How does a binder grip a site that is part greasy helix and part polar loop? On this DinB-like domain-containing protein from Micrococcaceae, a helix bearing tryptophans and alanines lies beside a loop that mixes leucine and proline with charged side chains. A nanobody must cover the nonpolar surfaces while leaving the polar groups with partners or access to water.

Target sequence: MAVSEGDPVKADLLWIADDFRNIVSSARSDELDLPSNGTRWTNRQLLFHMALGQNIALAGIPLLGLFSRLPPPAPRYWSKLLDSCARPYNWVNWAGSAAGGQVLKPERMRGMMDRTTRITVAWYDHADNKALGRGMTMPIRWDPYFLPWMSRRDILEWAPKHYRHHRAQLSLTTLPSLPPSKSPPN

Starting nanobody: QVQLQESGGGLVQAGGSLRVSCAASGRTSSIYRMAWFRQAPGKEREFLAAMRDDGVTNYGDSVRGRFTISRDYAKNSVDLQLDGLRPEDTAVYYCAAVARFRLGGYRLIEVYWGQGTQVTVSS

This is the structural model for those sequences.
Amino acid sequence: MAVSEGDPVKADLLWIADDFRNIVSSARSDELDLPSNGTRWTNRQLLFHMALGQNIALAGIPLLGLFSRLPPPAPRYWSKLLDSCARPYNWVNWAGSAAGGQVLKPERMRGMMDRTTRITVAWYDHADNKALGRGMTMPIRWDPYFLPWMSRRDILEWAPKHYRHHRAQLSLTTLPSLPPSKSPPN
Amino acid sequence: QVQLQESGGGLVQAGGSLRVSCAASGRTSSIYRMAWFRQAPGKEREFLAAMRDDGVTNYGDSVRGRFTISRDYAKNSVDLQLDGLRPEDTAVYYCAAVARFRLGGYRLIEVYWGQGTQVTVSS
Repeated sequence: MAVSEGDPVKADLLWIADDFRNIVSSARSDELDLPSNGTRWTNRQLLFHMALGQNIALAGIPLLGLFSRLPPPAPRYWSKLLDSCARPYNWVNWAGSAAGGQVLKPERMRGMMDRTTRITVAWYDHADNKALGRGMTMPIRWDPYFLPWMSRRDILEWAPKHYRHHRAQLSLTTLPSLPPSKSPPN
Repeated sequence: QVQLQESGGGLVQAGGSLRVSCAASGRTSSIYRMAWFRQAPGKEREFLAAMRDDGVTNYGDSVRGRFTISRDYAKNSVDLQLDGLRPEDTAVYYCAAVARFRLGGYRLIEVYWGQGTQVTVSS
């Protein structure tokens, strides 16, 4: 199944880029600095965090490739070490998204999302099942949607879960209704 | 750095009025915007109104001119006047503050939330 037509992973990545573009283009400037629903971020900062999640998925491709070539104790030890750092990670995650949302204008966030999507899809279109199957143990305390072990396919399937989770936290009055998602199931 | 306490909730009959208040404590000089949201059971939080430190206000569409945000300088609070209340206005009303936070010489913005105050509108 190397053919991309009807591929739910590719479809989700493309939908995210299109949805993000629509959200950014329709957002009212006076609402970007309002609180998002129940988070420590404004809508502007949350939009940046949503785009950042796609970059995390893209960065996961070379990282999972690298760690999958190591003897199994090494990535397990490394993921446990990272898990023990969940509190400083959570603070860095918040501060980084806060800073990024304040520095980067929403149109630049859209450009970042488009570029990240293009690179990820280009890689995905040429990946075989062996490449997609490479993975490692993950620091599961870093994200509620992380699995104890994740392949490159799993990290690409994580990206829309992370995106939809935060999309629901936006308090923008112009936010388009999200149709129910039936695909892709795990 | 910032703590928020809502008050003024309670039970009121349909058509009645209530005034909910949000008192801020801690580093209150860092606050530049206050907002009110509500959350009915089983629903997402809904934006109601916001006020900047320069007095500029924003209102959510659902309030339809029934709710008014104002500052009470004597109490150092930001209040929401709830008029023409209906049973569908029954919710927990939350105050949020948007504050400037310093990190390594940079000024970041953080959102703080109160614990909420219950407003119940009986028919």

All structures and outcomes here are computed rather than measured, so real binding may differ. Residues are numbered sequentially along each chain, not by an antibody scheme.

## Round 1: Moving a branch

Q: The binder's I109, in CDR3, rests against target Q102. What does I109L do?

A: It brings a large predicted gain and becomes the baseline. Leucine still touches Q102 and also reaches target D33 and T42. Its backbone keeps a hydrogen bond to target Q45, although the binder's backbone bonds to Q102 disappear. Branching farther from the backbone probably fits the space between loop and helix better.

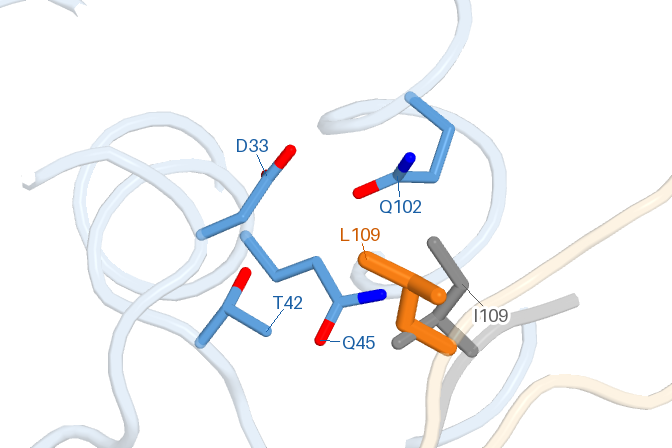
I109L beside target D33, T42, Q45 and Q102, with the old side chain gray, the new one orange and the target blue. Dashes in these pictures mark polar contacts in a single prediction; some don't hold up in repeat predictions, and the text doesn't count them.

## Round 2: Across the CDRs

Q: How does Y32E+D53N+N58L+Y106F fare?

A: It ranks better, and all four changes carry forward. In CDR2, N58 had hydrogen-bonded to target D30, whereas leucine lies against both D30 and L34. The other new side chains make no lasting target contact. Added nonpolar contact may help, but no single change can take the credit.

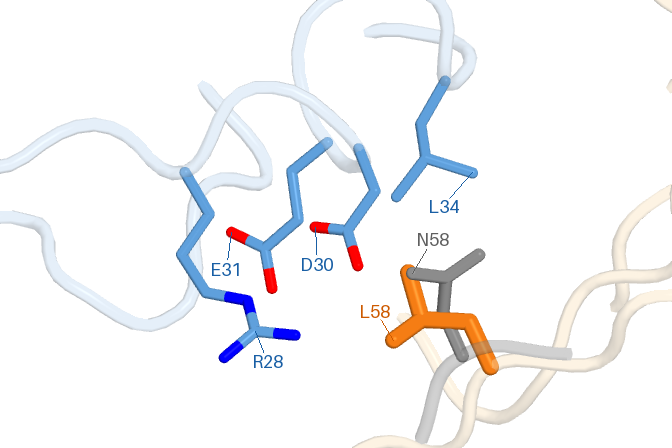
N58L with target R28, D30, E31 and L34.

## Round 3: Relocating a ring

Q: What follows from R33K+A96V+F101Q+L108F, in CDR1 and CDR3?

A: A large predicted loss follows, so the baseline stays. Glutamine gives up F101's contact with target W94, while F108 leaves target A99 and Q102 for W94, keeping A98. K33 hydrogen-bonds to the backbone of target D33, and V96 still meets target P35. Poorer coverage of the helix is one plausible cause.

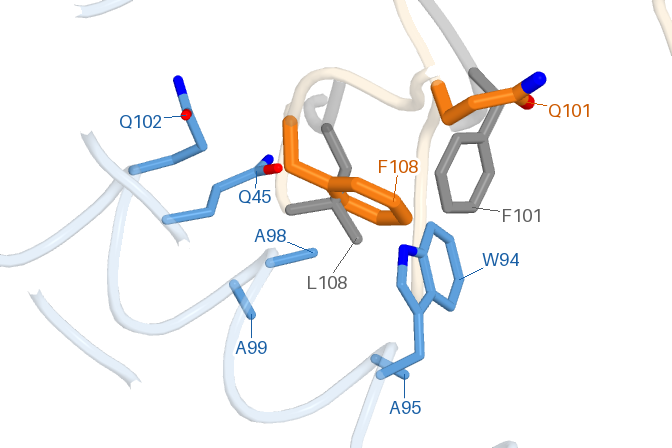
L108F and F101Q near target W94, A98, A99 and Q102.

## Round 4: Along CDR3

Q: What about F101M+L109N+E110Y+V111Q?

A: This is a far poorer predicted binder, with no reliable placement on the target. In the baseline, E110 forms a salt bridge with target R40, and V111 nestles among target P35, R40, W41 and T42. Removing that charge while making two aliphatic residues polar may be too costly, though the effects cannot be separated.

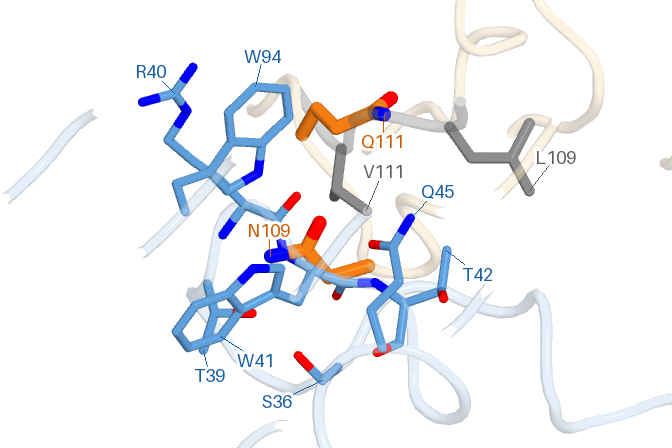
L109N and V111Q laid onto the baseline pose, near target R40, W41, T42 and Q45.

## Round 5: A shorter acid

Q: Does E110D, which trims a methylene from this CDR3 acid, matter?

A: It ranks about the same, and glutamate stays. Aspartate preserves the salt bridge to target R40 and the contact with W94, although the binder's V111 loses its backbone hydrogen bond to R40. Either acid appears able to reach the positive charge.

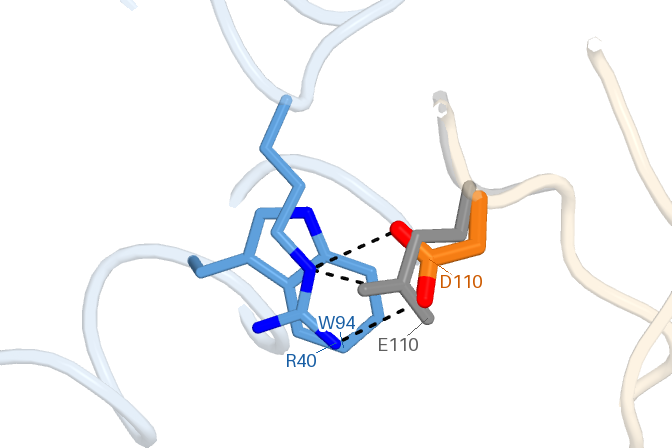
E110D with target R40 and W94.

## Round 6: An isomer at the helix

Q: How does the design respond to L108I in CDR3?

A: Predicted binding is essentially unchanged, and leucine is retained. Both isomers lie against target A98, A99 and Q102. The small alanines seem to leave room for either branching pattern.

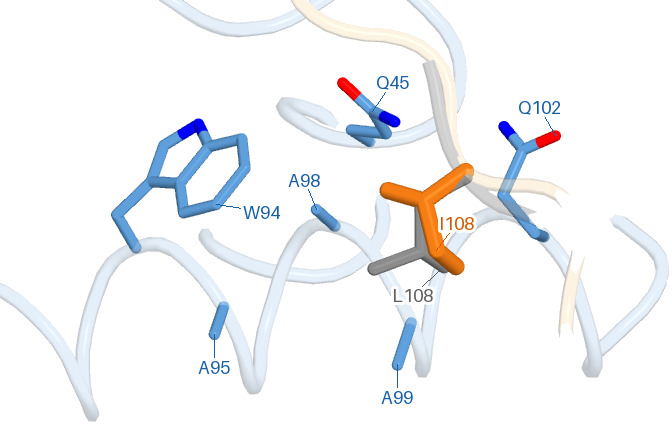
L108I facing target A98, A99 and Q102.

## Round 7: The base of CDR3

Q: What happens when A96M lengthens a small side chain?

A: The variant is predicted to bind far worse and is dropped. Alanine's methyl group sits against target P35, whereas the methionine variant finds no convincing pose. There is probably too little room here for a long side chain.

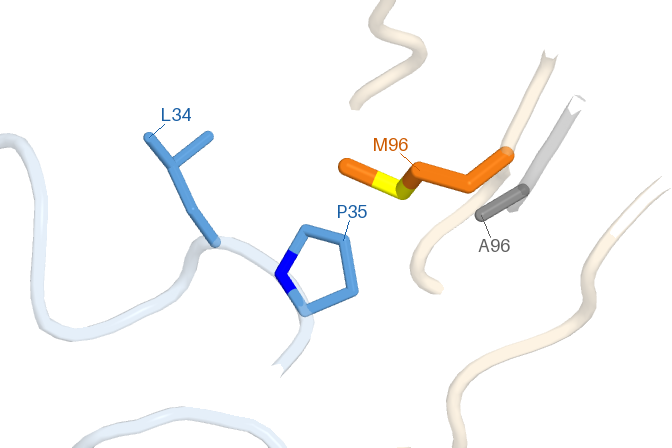
A96M beside target L34 and P35.

## Round 8: From charge to ring

Q: In CDR1, R33 leans on target D33. What does R33F do?

A: It is predicted to weaken binding greatly, so arginine stays. Phenylalanine contacts target L34 instead, the pose shifts, and framework W113 loses touch with target N37. A flexible, positive side chain may suit this acidic edge better than a ring does.

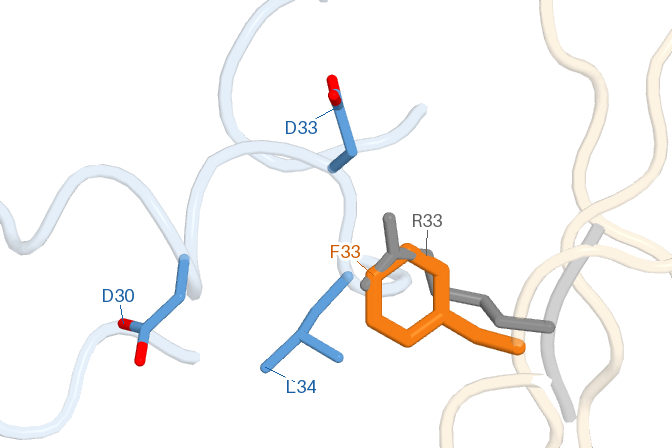
R33F with target D30, D33 and L34.

## Round 9: Adding a hydroxyl

Q: Where does F101Y, in CDR3, rank?

A: It comes out about level with the baseline and is not adopted. Tyrosine meets target W94 as phenylalanine does, suggesting that the shared aromatic ring supplies the contact and the hydroxyl adds little.

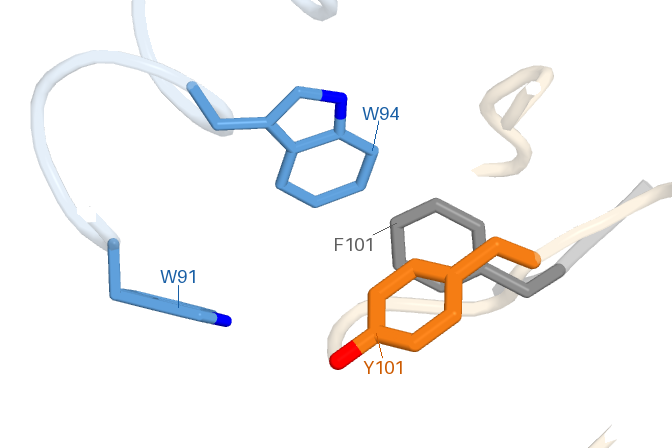
F101Y beside target W91 and W94.

## Round 10: Loop and helix together

Q: How does R33H+A35I+V98M+L108W, in CDR1 and CDR3, perform?

A: It ranks far worse and is set aside. In the baseline, A35 and V98 touch target P35, and L108 covers the helix alanines. All three grow, so crowding is possible, but the variant's pose is too uncertain to identify a cause.

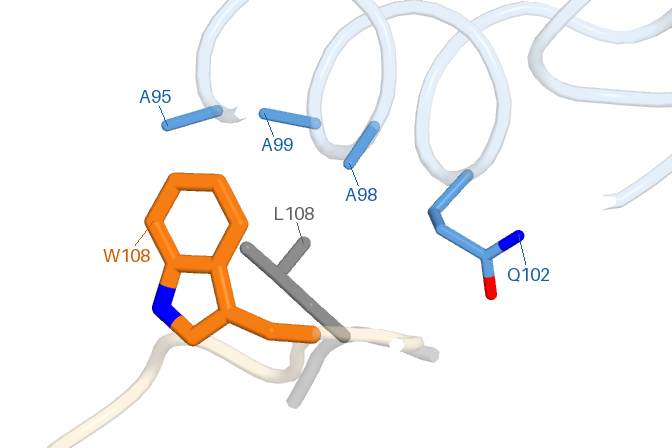
L108W laid onto the baseline pose, with target A95, A98, A99 and Q102.

## Round 11: From methyl to benzyl

Q: What does A35F, in CDR1, do alone?

A: It gives a better predicted binder and becomes the baseline. Alanine touched only target P35, while the ring spans L34 and P35, a nonpolar pair that plausibly suits it. Elsewhere, F101 reaches target W91, L108 reaches target W94, and R107 regains a backbone hydrogen bond to target Q102. Some contacts lapse, including that of R33 with target D33.

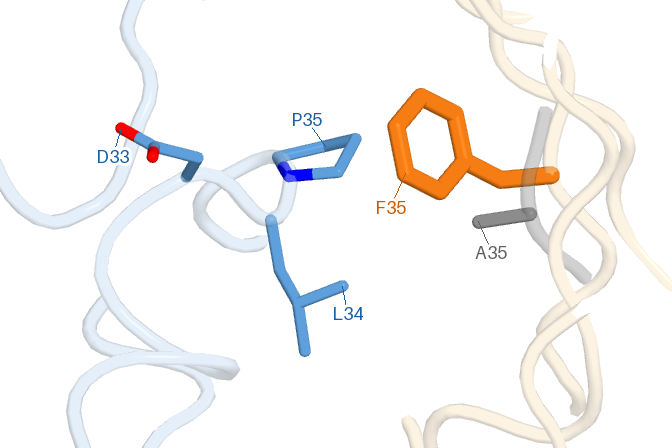
A35F with target D33, L34 and P35.

## Round 12: Reversing a charge

Q: In CDR3, R107 bonds to the target through its backbone. What comes of R107D?

A: The predicted loss is large, and arginine remains. Aspartate makes the same backbone hydrogen bond to target Q102, so the contacts do not explain the result. Longer-range electrostatics or the loop's preferred shape could be involved.

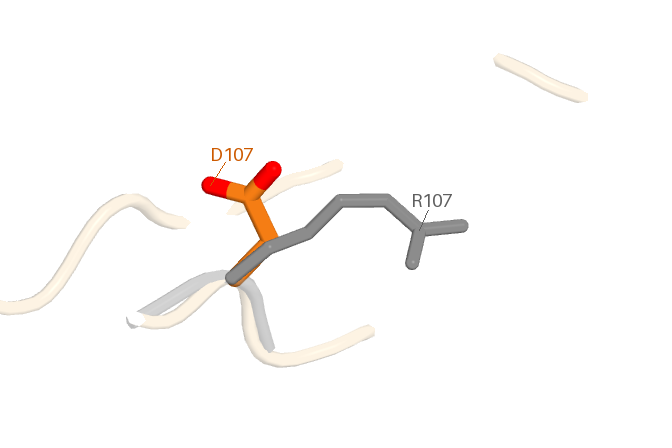
R107D, with no target residue close enough to be drawn.

## Round 13: One carbon fewer

Q: How does L108V compare with the baseline?

A: It is predicted to bind much worse and is not kept. Valine still touches target W94, A98 and A99 but no longer reaches A95. Since isoleucine was tolerated on the earlier baseline, insufficient size is a likelier explanation than branching near the backbone.

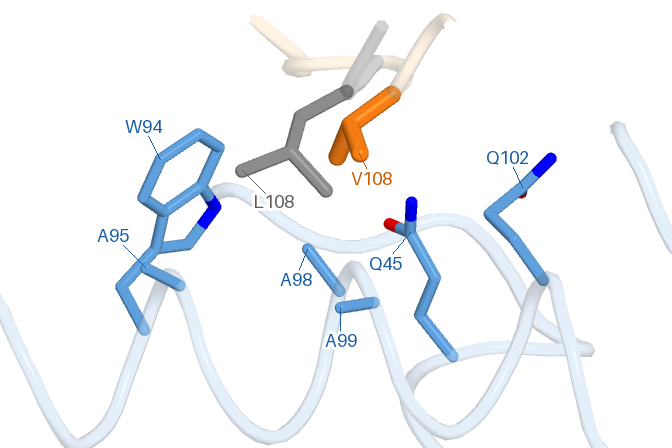
L108V facing target W94, A95, A98 and A99.

## Round 14: CDR2 with CDR3

Q: What is the effect of L58F+R107S+L108Y+L109I?

A: The combination ranks far worse, leaving the baseline in place. It alters a glancing contact with target D30 and the CDR3 stretch that meets the helix alanines, Q45 and Q102. No dependable pose emerges. Undoing round 1 may contribute, but nothing isolates that change here.

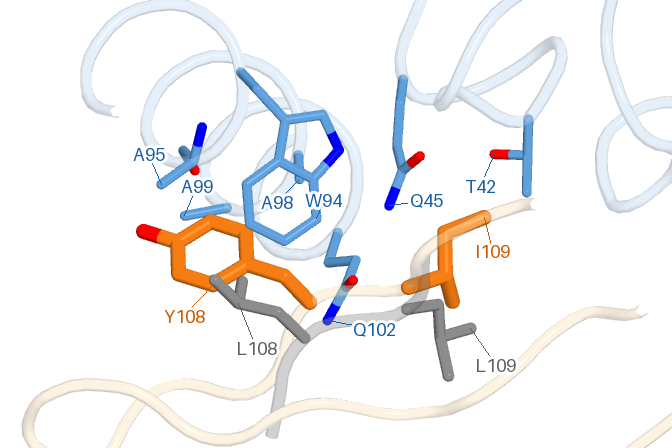
L109I and L108Y laid onto the baseline pose, near target T42, Q45, W94 and Q102.

## Round 15: Revisiting starting residues

Q: E32Y+F35A+L58N+R107L restores three original residues and removes an arginine. How does it fare?

A: It is a poorer predicted binder and is discarded. N58 recovers its hydrogen bond to target D30, but A35 no longer reaches target L34, and L107 lacks the backbone bond to target Q102. F101, F106 and L108 each lose a helix contact too. Together these losses seem to outweigh what is restored.

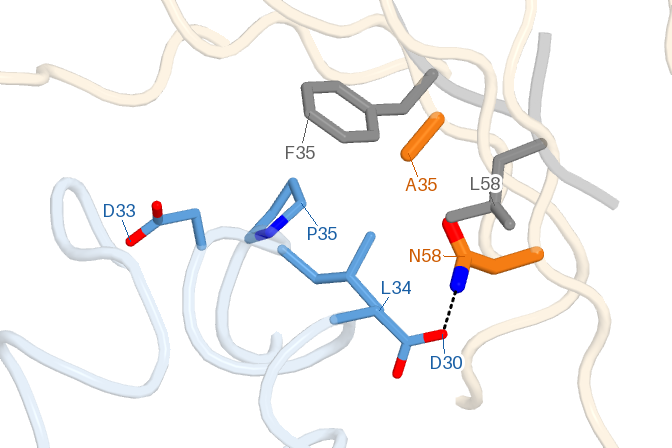
F35A and L58N with target D30, D33, L34 and P35.

## Round 16: From ring to charge

Q: With target D33 nearby, what does F35R do in CDR1?

A: It is predicted to weaken binding sharply, so phenylalanine stays. The ring had covered target L34 and P35, and the arginine variant cannot be placed with confidence. Burying a charge against that nonpolar pair is probably costly.

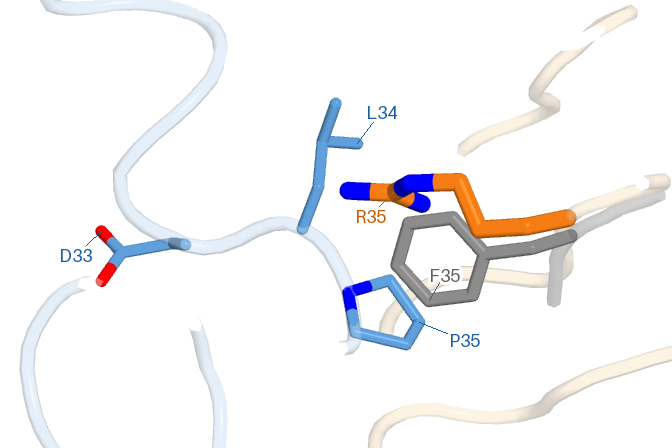
F35R near target D33, L34 and P35.

## What this target wants

The best design comes from round 11. It carries Y32E+A35F+D53N+N58L+Y106F+I109L, has a confidently modelled interface, and is predicted to bind far better than the start.

Final sequence: QVQLQESGGGLVQAGGSLRVSCAASGRTSSIERMFWFRQAPGKEREFLAAMRNDGVTLYGDSVRGRFTISRDYAKNSVDLQLDGLRPEDTAVYYCAAVARFRLGGFRLLEVYWGQGTQVTVSS

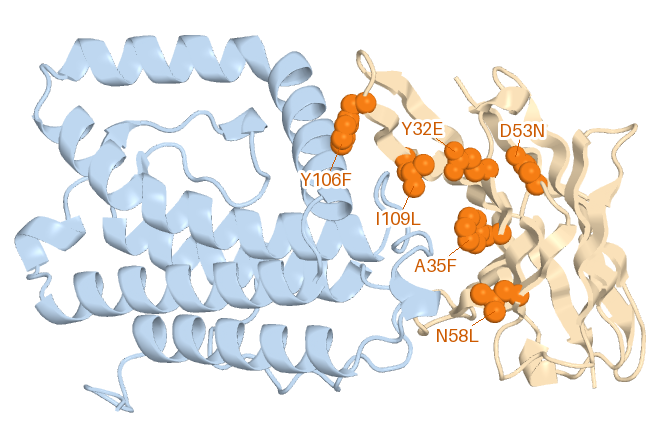
The whole final complex, with the target pale blue, the binder pale orange and side chains that differ from the start as orange spheres.

At the target loop, the predictions favor nonpolar cover for L34 and P35, supplied by the binder's F35, framework F37, F47 and W113, and a small A96. Size depends on position: phenylalanine improves on alanine at binder position 35, whereas methionine at 96 does the opposite. Farther along the loop, binder V111 pairs backbone to backbone with target R40, and either acid at binder position 110 supplies a salt bridge.

At the helix, they favor an aromatic ring at binder position 101 against target W94, and a leucine-sized aliphatic side chain at 108 over the target's alanines. Binder L103 and F106 extend that cover. Leucine is preferred to isoleucine at binder position 109, whose backbone bonds to target Q45 and Q102 in the final model.

In the binder, the predictions argue against arginine at 35, a long side chain at 96, valine at 108, and replacing R33 with phenylalanine or R107 with aspartate. Both arginines are best left in place, even though neither side chain shows a steady target contact in the final model.